Biochemist: The target is an adhesin from Gammaproteobacteria: MRMIFTFIFLLPALALADTTTYLCNYGSYSDQEGNHKVKNKFELNFIVDKDTSKSYLLGNNGSSEVKLFESSDQLAFIEITATGNLMTTAIDSKFNSVHSRNSIMFGEMLPSQYYGKCEVK

The starting antibody Fv, with heavy (H:) and light (L:) chains each numbered sequentially, is: VH: EVQLVESGGGLVQPGGSLRLSCAASGFTFDGYVMHWVRQAPGKGLEWVASIYPDSSPTSYADSVKGRFTISADTSKNTAYLQMNSLRAEDTAVYYCARSYAEGVASPGDTYNAFDYWGQGTLVTVSS VL: DIQMTQSPSSLSASVGDRVTITCRASQSIDKALAWYQQKPGKAPKLLIYSASRLYSGVPSRFSGSRSGTDFTLTISSLQPEDFATYYCQQYLSSLYTFGQGTKVEIK

Modelled complex:
Amino acid sequence: MRMIFTFIFLLPALALADTTTYLCNYGSYSDQEGNHKVKNKFELNFIVDKDTSKSYLLGNNGSSEVKLFESSDQLAFIEITATGNLMTTAIDSKFNSVHSRNSIMFGEMLPSQYYGKCEVK
Amino acid sequence: EVQLVESGGGLVQPGGSLRLSCAASGFTFDGYVMHWVRQAPGKGLEWVASIYPDSSPTSYADSVKGRFTISADTSKNTAYLQMNSLRAEDTAVYYCARSYAEGVASPGDTYNAFDYWGQGTLVTVSS
Amino acid sequence: DIQMTQSPSSLSASVGDRVTITCRASQSIDKALAWYQQKPGKAPKLLIYSASRLYSGVPSRFSGSRSGTDFTLTISSLQPEDFATYYCQQYLSSLYTFGQGTKVEIK
Repeated sequence: MRMIFTFIFLLPALALADTTTYLCNYGSYSDQEGNHKVKNKFELNFIVDKDTSKSYLLGNNGSSEVKLFESSDQLAFIEITATGNLMTTAIDSKFNSVHSRNSIMFGEMLPSQYYGKCEVK
Repeated sequence: EVQLVESGGGLVQPGGSLRLSCAASGFTFDGYVMHWVRQAPGKGLEWVASIYPDSSPTSYADSVKGRFTISADTSKNTAYLQMNSLRAEDTAVYYCARSYAEGVASPGDTYNAFDYWGQGTLVTVSS
Repeated sequence: DIQMTQSPSSLSASVGDRVTITCRASQSIDKALAWYQQKPGKAPKLLIYSASRLYSGVPSRFSGSRSGTDFTLTISSLQPEDFATYYCQQYLSSLYTFGQGTKVEIK
């Protein structure tokens, strides 16, 4: 975000220039039973706060602090749930996204991987 | 072992108030959504309210919205239902139940069935 | 909000019978449907989640299926301990709704 992000902090939006939001929507997923279409909206809202160097995920069930790992070509967000499950989200330079869930519930391994796209707000 | 123990039920007059408690043990409390479900005598199950861990989004059935408040204290592993402006039709056994909270984002609530229920506490609203 | 219409409201059956209970959602809930069993004076117990997945410890004579917004609980060979009231429940959204219940009685 070079020349494009410079314009954001030049105006009364200084508070907005201190955060970047990635809004991701997922239209399909795969699990142990194969590939499926997402039938109900699945949306993830990642907020990167530059002032605190912290990142947050806002989802349909609440919010949590997440870890951000950046490289030149991608972002990765990691949520560790209260029960110790890992949820990961990758966003590439074209804003394609993969959200992976390694869940253990009811004594079962319930993995899934969601595919979608993000937009910067 | 998982336990959910409701308390605080009793007899109350119409317009009165009660606070129900659901004490939880044997599991990671803030990994679960807590629910209140009621059952009037001889009737079916009616969901009342839910509270999500940590971010505390709440939801209420239309029949109780504005009168009941669900809350939780994660330091005490306890969920609460504050019931105000009670009516005769609020007479029921009140159950607490849990469902698994699969992080702050769940792609369709596929695994959010209520897998454990308390024994219930009776609330009677009568003159 | 999502309405769950359960039928029948009661049925009489004999031990060994195949019992079928249905539940219809007023709109798509995907597979976010549970079935519960409740005996008199006791809390409900989870039988089926995700429309068709058997909860741990539940006998294999219980099964669930989905066709669109129509959901079915089947007991392949009714046992004496299966006489109870059965509820379906949608959990797609944070506004959970139950069917009205089906009482299964001895014929």

Structural biologist: All structures and binding effects here are computed, not measured.

Biochemist: Suppose H:Tyr32Phe is introduced in CDR-H1. What happens to binding?

Structural biologist: It likely improves, so this becomes the incumbent. Tyrosine makes no steady contact, whereas phenylalanine, lacking the hydroxyl, rests against target Thr83. H:Tyr100 shifts from Thr83 and Asn85 to target Phe106, which may also help.

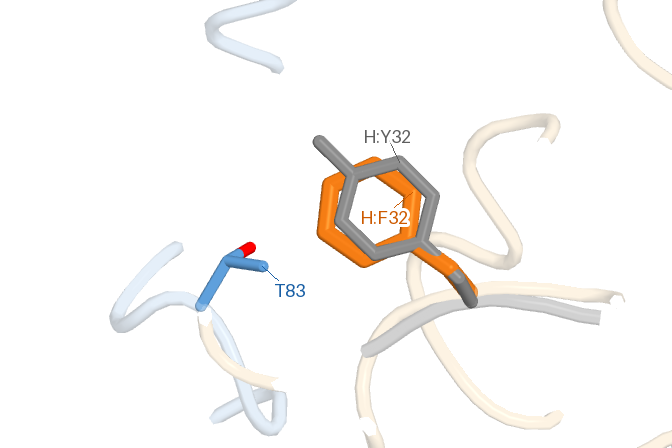
H:Tyr32Phe beside Thr83, with old side chains gray, new ones orange and target residues blue. Each close-up shows one of several predicted models, with close polar atoms joined by dashes; some don't hold up in repeat predictions, and the text doesn't count them.

Biochemist: After H:Gly103Asp/H:Ala105Thr in CDR-H3, how well does it bind?

Structural biologist: Probably far less well. Aspartate gains a salt bridge to target Arg101 and threonine reaches Leu44, Leu57 and His99, but the pose shifts and neighbouring backbone hydrogen bonds break. The larger side chains may crowd the loop.

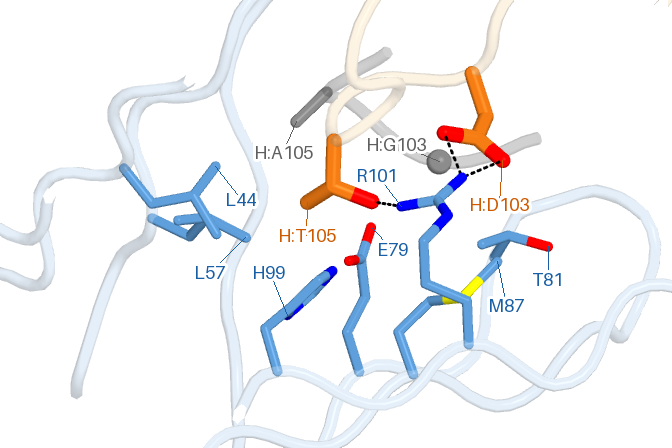
H:Gly103Asp/H:Ala105Thr near Leu44, Leu57 and Arg101.

Biochemist: Is H:Tyr100Met/H:Ser106Tyr/H:Tyr111Val/L:Tyr55Arg predicted to bind better?

Structural biologist: No, predicted far worse. The incumbent's H:Tyr100 and L:Tyr55 touch target Phe106, while H:Ser106 hydrogen-bonds to Asn60 and Asn61. The variant has no reliable pose, so its contacts cannot explain the drop.

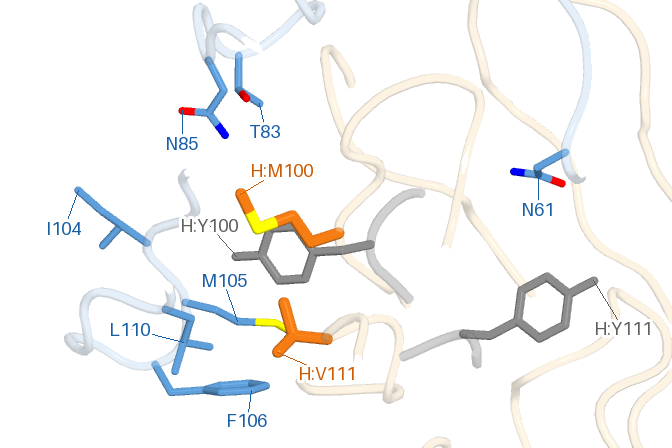
H:Tyr100Met/H:Tyr111Val near Asn61, Met105 and Phe106.

Biochemist: Suppose we introduce H:Tyr52Thr/H:Pro57Asn/H:Gly108Pro/L:Leu92Tyr. What happens?

Structural biologist: Binding likely improves, and all are carried forward. The CDR-H2 changes give up contact with target Asn61. However, H:Pro108 nestles against Asn40, Lys41, Phe42 and Asn60, where glycine made little contact, and may stiffen CDR-H3. In CDR-L3, tyrosine reaches Lys39. No change can be credited alone.

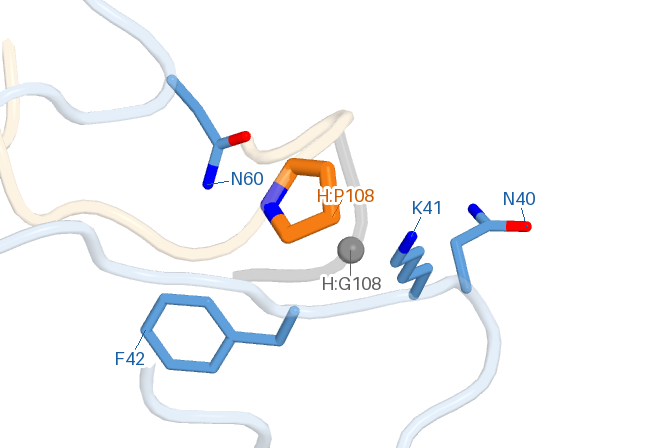
H:Gly108Pro with Asn40, Lys41, Phe42 and Asn60.

Biochemist: How well does it bind after H:Tyr100Leu/H:Glu102Asp/H:Val104Ser/H:Ala105Pro?

Structural biologist: Probably far less well. Leucine loses target Phe106, serine gives up valine's hydrophobic contact with Leu57, and proline, lacking a backbone NH, loses the hydrogen bond to Glu79. Aspartate keeps the Arg101 salt bridge, but new polar contacts apparently cannot compensate.

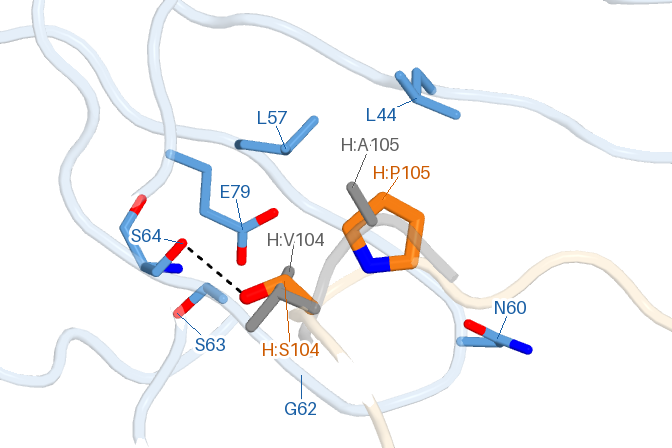
H:Val104Ser/H:Ala105Pro near Leu44, Leu57, Ser64 and Glu79.

Biochemist: Is H:Phe32Val/H:Asp54Glu/H:Asp109Glu/L:Tyr55Ile predicted to be the better binder?

Structural biologist: No, predicted far worse. H:Val32 and H:Glu54 lose marginal contacts, while L:Ile55 still touches target Phe106. The longer H:Glu109 trades Asn40 for Tyr29 and the Lys39 backbone. Elsewhere, H:Glu102 loses its salt bridge to Arg101, a plausible cost.

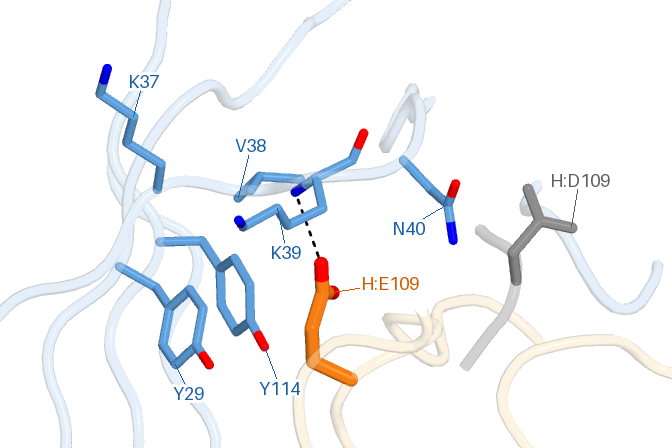
H:Asp109Glu near Tyr29, Lys39 and Asn40, with the old binder laid onto the new pose.

Biochemist: What would H:Tyr100His/H:Pro107Ile/L:Ser56Asp/L:Tyr92Arg do to binding?

Structural biologist: It would probably weaken greatly. Histidine keeps target Met105 but loses Phe106, and isoleucine loses proline's contact with Phe42. L:Asp56 stays peripheral, while L:Arg92 only grazes the like-charged Lys39. Reduced packing against both phenylalanines may matter.

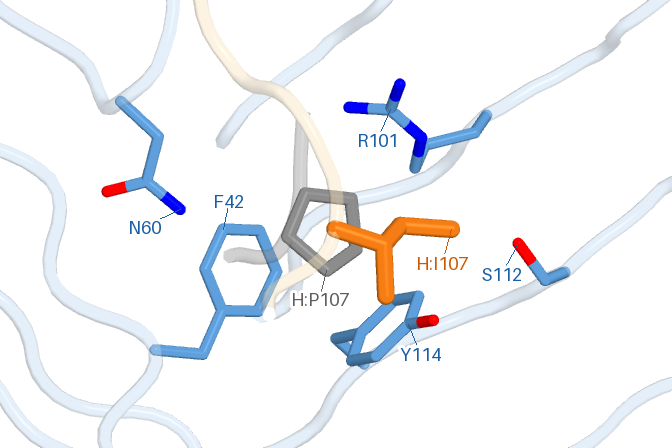
H:Pro107Ile with Phe42, Arg101 and Tyr114.

Biochemist: After H:Ser56Gly/H:Thr110Gly, how well does it bind?

Structural biologist: Probably better, making this the incumbent. The serine in CDR-H2 only brushes target Asn61 and Gly62, and neither the threonine in CDR-H3 nor either glycine makes steady contact. Glycine might ease loop strain, but the contacts do not explain the gain.

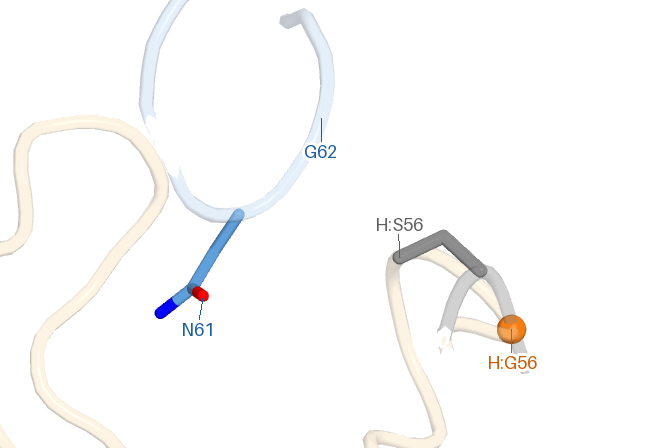
H:Ser56Gly beside Asn61 and Gly62.

Biochemist: Is H:Tyr100Lys/L:Ser28Trp predicted to bind better?

Structural biologist: No, predicted far worse. Lysine reaches target Thr83 and the Ile104 backbone but abandons Phe106, where tyrosine provides both packing and a backbone hydrogen bond. Tryptophan in CDR-L1 gains contact with Lys39, seemingly too little in exchange.

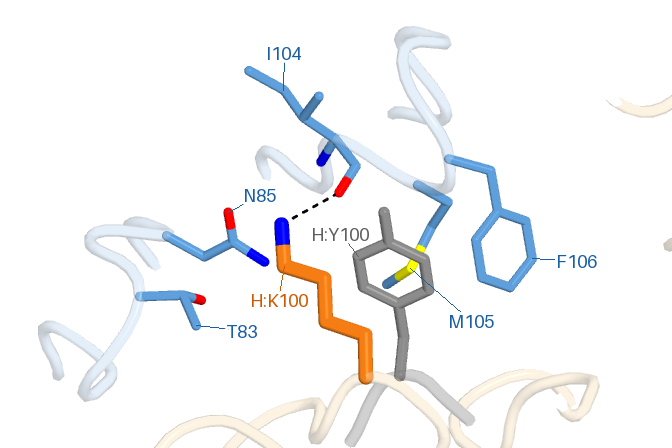
H:Tyr100Lys near Thr83, Ile104, Met105 and Phe106.

Biochemist: Suppose H:Pro108Asn is introduced alone. What happens?

Structural biologist: Binding probably weakens. Proline lies against target Asn40, Lys41 and Phe42, whereas asparagine makes no steady contact. H:Ala105 also loses Leu44 and Glu79, suggesting that the proline helps hold the loop in shape.

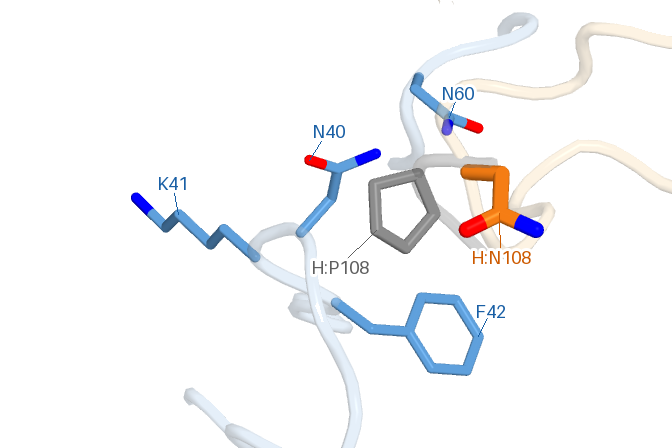
H:Pro108Asn near Asn40, Lys41 and Phe42.

Biochemist: How well does it bind after H:Ser106Ile?

Structural biologist: Probably far less well. Isoleucine preserves the backbone hydrogen bond to target Asn60 and adds contact with Asn61, but H:Ala105 loses Leu44 and Glu79. A bulky, branched side chain in this polar spot may displace its neighbour.

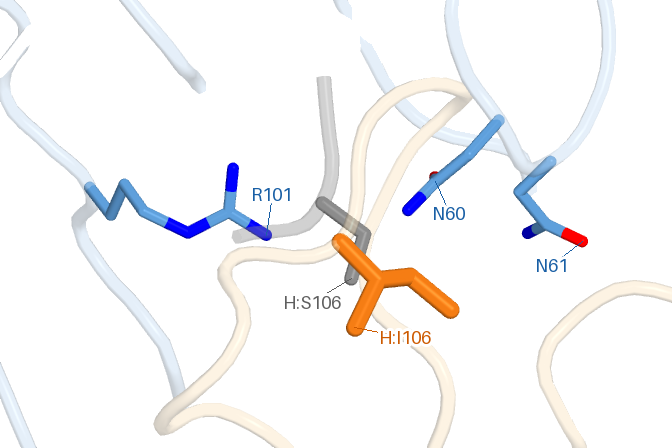
H:Ser106Ile with Asn60, Asn61 and Arg101.

Biochemist: Is H:Asn112Val, in CDR-H3, predicted to be the better binder?

Structural biologist: No, predicted far worse. Both residues touch target Met105 and Phe106, although H:Ala113 now loses Phe106. Asparagine may suit the loop's conformation better; the contacts alone hardly explain so large a drop.

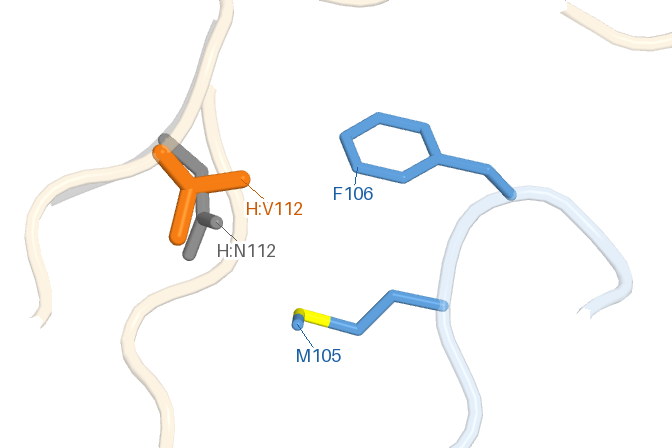
H:Asn112Val beside Met105 and Phe106.

Biochemist: What would H:Phe32Ile/H:Tyr100Glu do to binding?

Structural biologist: It would probably weaken greatly. Isoleucine loses a faint contact with target Thr83, and glutamate loses both Met105 and Phe106. A charged group presumably suits that hydrophobic patch poorly, though the changes cannot be separated.

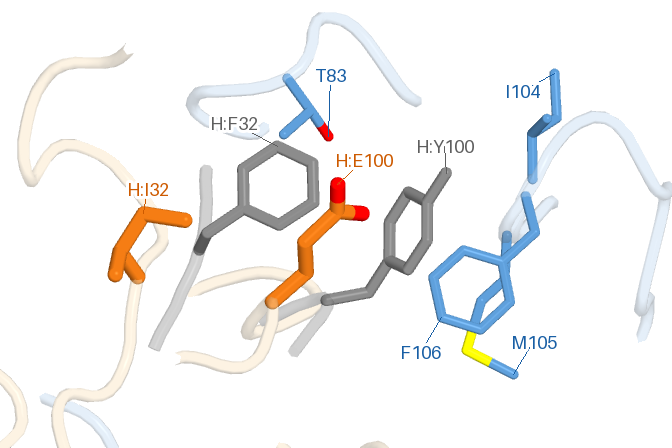
H:Phe32Ile/H:Tyr100Glu near Thr83, Met105 and Phe106.

Biochemist: After H:Ala105Val/L:Tyr92Asp, how well does it bind?

Structural biologist: Probably far less well. L:Asp92 hydrogen-bonds to target Asn40, as the incumbent's tyrosine does. Valine adds Phe42 and Leu57 but loses the backbone bond to Glu79, and H:Asn112 leaves Met105 and Phe106. Extra bulk may unseat the loop.

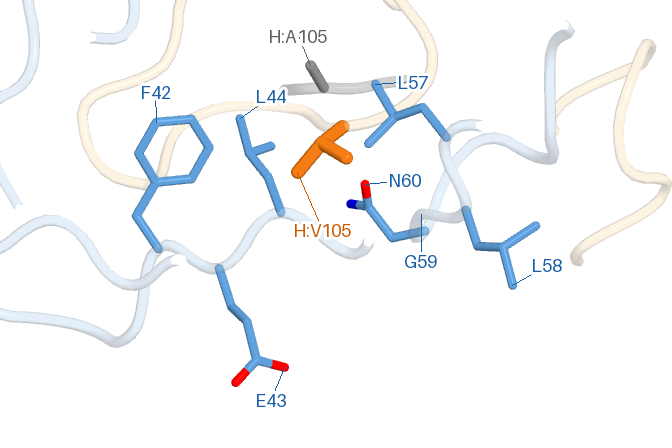
H:Ala105Val with Phe42, Leu44 and Leu57.

Biochemist: Is H:Asn112Asp/L:Tyr55Phe predicted to bind better?

Structural biologist: No, predicted far worse. L:Phe55 in CDR-L2 retains contact with target Phe106, but aspartate loses both Met105 and Phe106. Charge beside this nonpolar surface is a plausible cause, though it is not isolated.

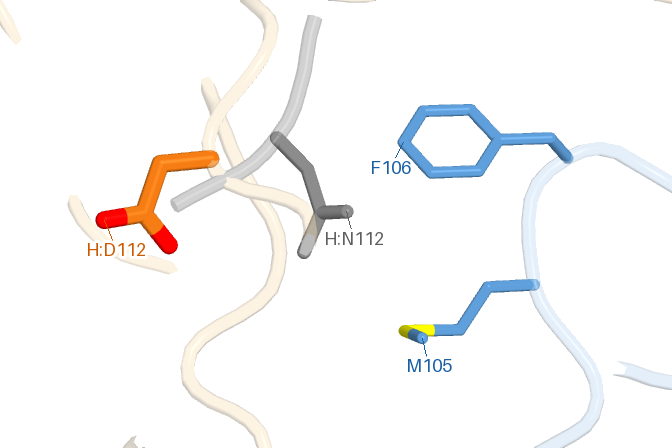
H:Asn112Asp near Met105 and Phe106.

Biochemist: Suppose H:Pro108Ile is introduced. What happens?

Structural biologist: Binding probably weakens greatly. Isoleucine loses target Lys41 and Phe42 and only skims Asn40, while H:Ala105 again loses Leu44 and Glu79. With polar and hydrophobic replacements both faring worse, proline's ring shape seems to be what counts.

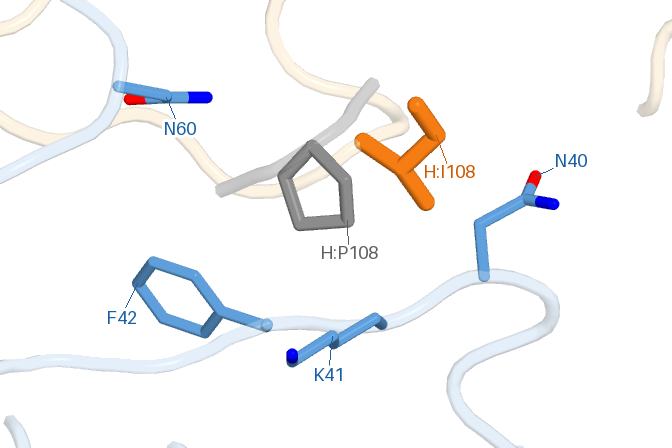
H:Pro108Ile near Asn40, Lys41 and Phe42.

Biochemist: Which design is best overall?

Structural biologist: The one carrying H:Tyr32Phe/H:Tyr52Thr/H:Ser56Gly/H:Pro57Asn/H:Gly108Pro/H:Thr110Gly/L:Leu92Tyr. It has a confidently modelled interface and is predicted to bind far better than the start.

Its sequence is: VH: EVQLVESGGGLVQPGGSLRLSCAASGFTFDGFVMHWVRQAPGKGLEWVASITPDSGNTSYADSVKGRFTISADTSKNTAYLQMNSLRAEDTAVYYCARSYAEGVASPPDGYNAFDYWGQGTLVTVSS VL: DIQMTQSPSSLSASVGDRVTITCRASQSIDKALAWYQQKPGKAPKLLIYSASRLYSGVPSRFSGSRSGTDFTLTISSLQPEDFATYYCQQYYSSLYTFGQGTKVEIK

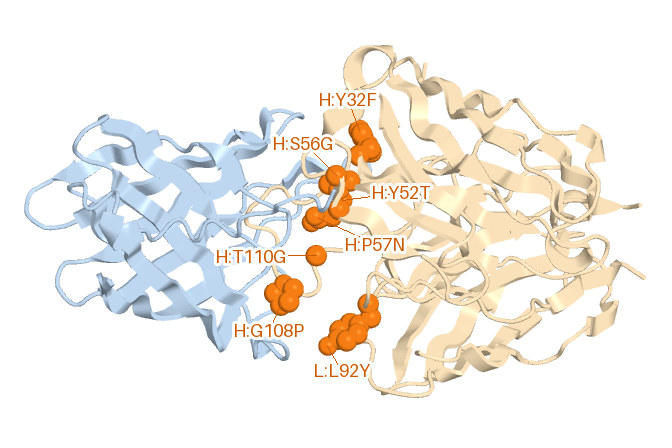
The final complex, with the target pale blue, the binder pale orange and side chains differing from the start as orange spheres.

Biochemist: What does this target want from a binder?

Structural biologist: The predictions favor a closely fitted CDR-H3, with H:Gly103 through H:Ser106 making backbone hydrogen bonds to target Asn60, Asn61, Glu79 and Arg101. They favor small residues at H:103, H:105 and H:106, hydrophobic H:Val104 against Leu57, and prolines at H:107 and H:108 against Phe42.

Target Phe106 is surrounded by H:Tyr100, H:Asn112 and the light chain's L:Leu46, L:Tyr49 and L:Tyr55, with H:Phe32 favored near Thr83. Charges find partners elsewhere: H:Glu102 with Arg101, L:Lys31 with Asp31 and Glu33, and L:Arg53 with Glu33 and Glu108.

The predictions argue against replacing H:Pro108 or H:Asn112, or enlarging H:Ser106. Less certainly, since those changes come in combinations, they disfavor replacing H:Tyr100, enlarging H:Ala105 or putting charge beside target Phe106. Added contacts seem of little value when they disturb the loop's backbone fit.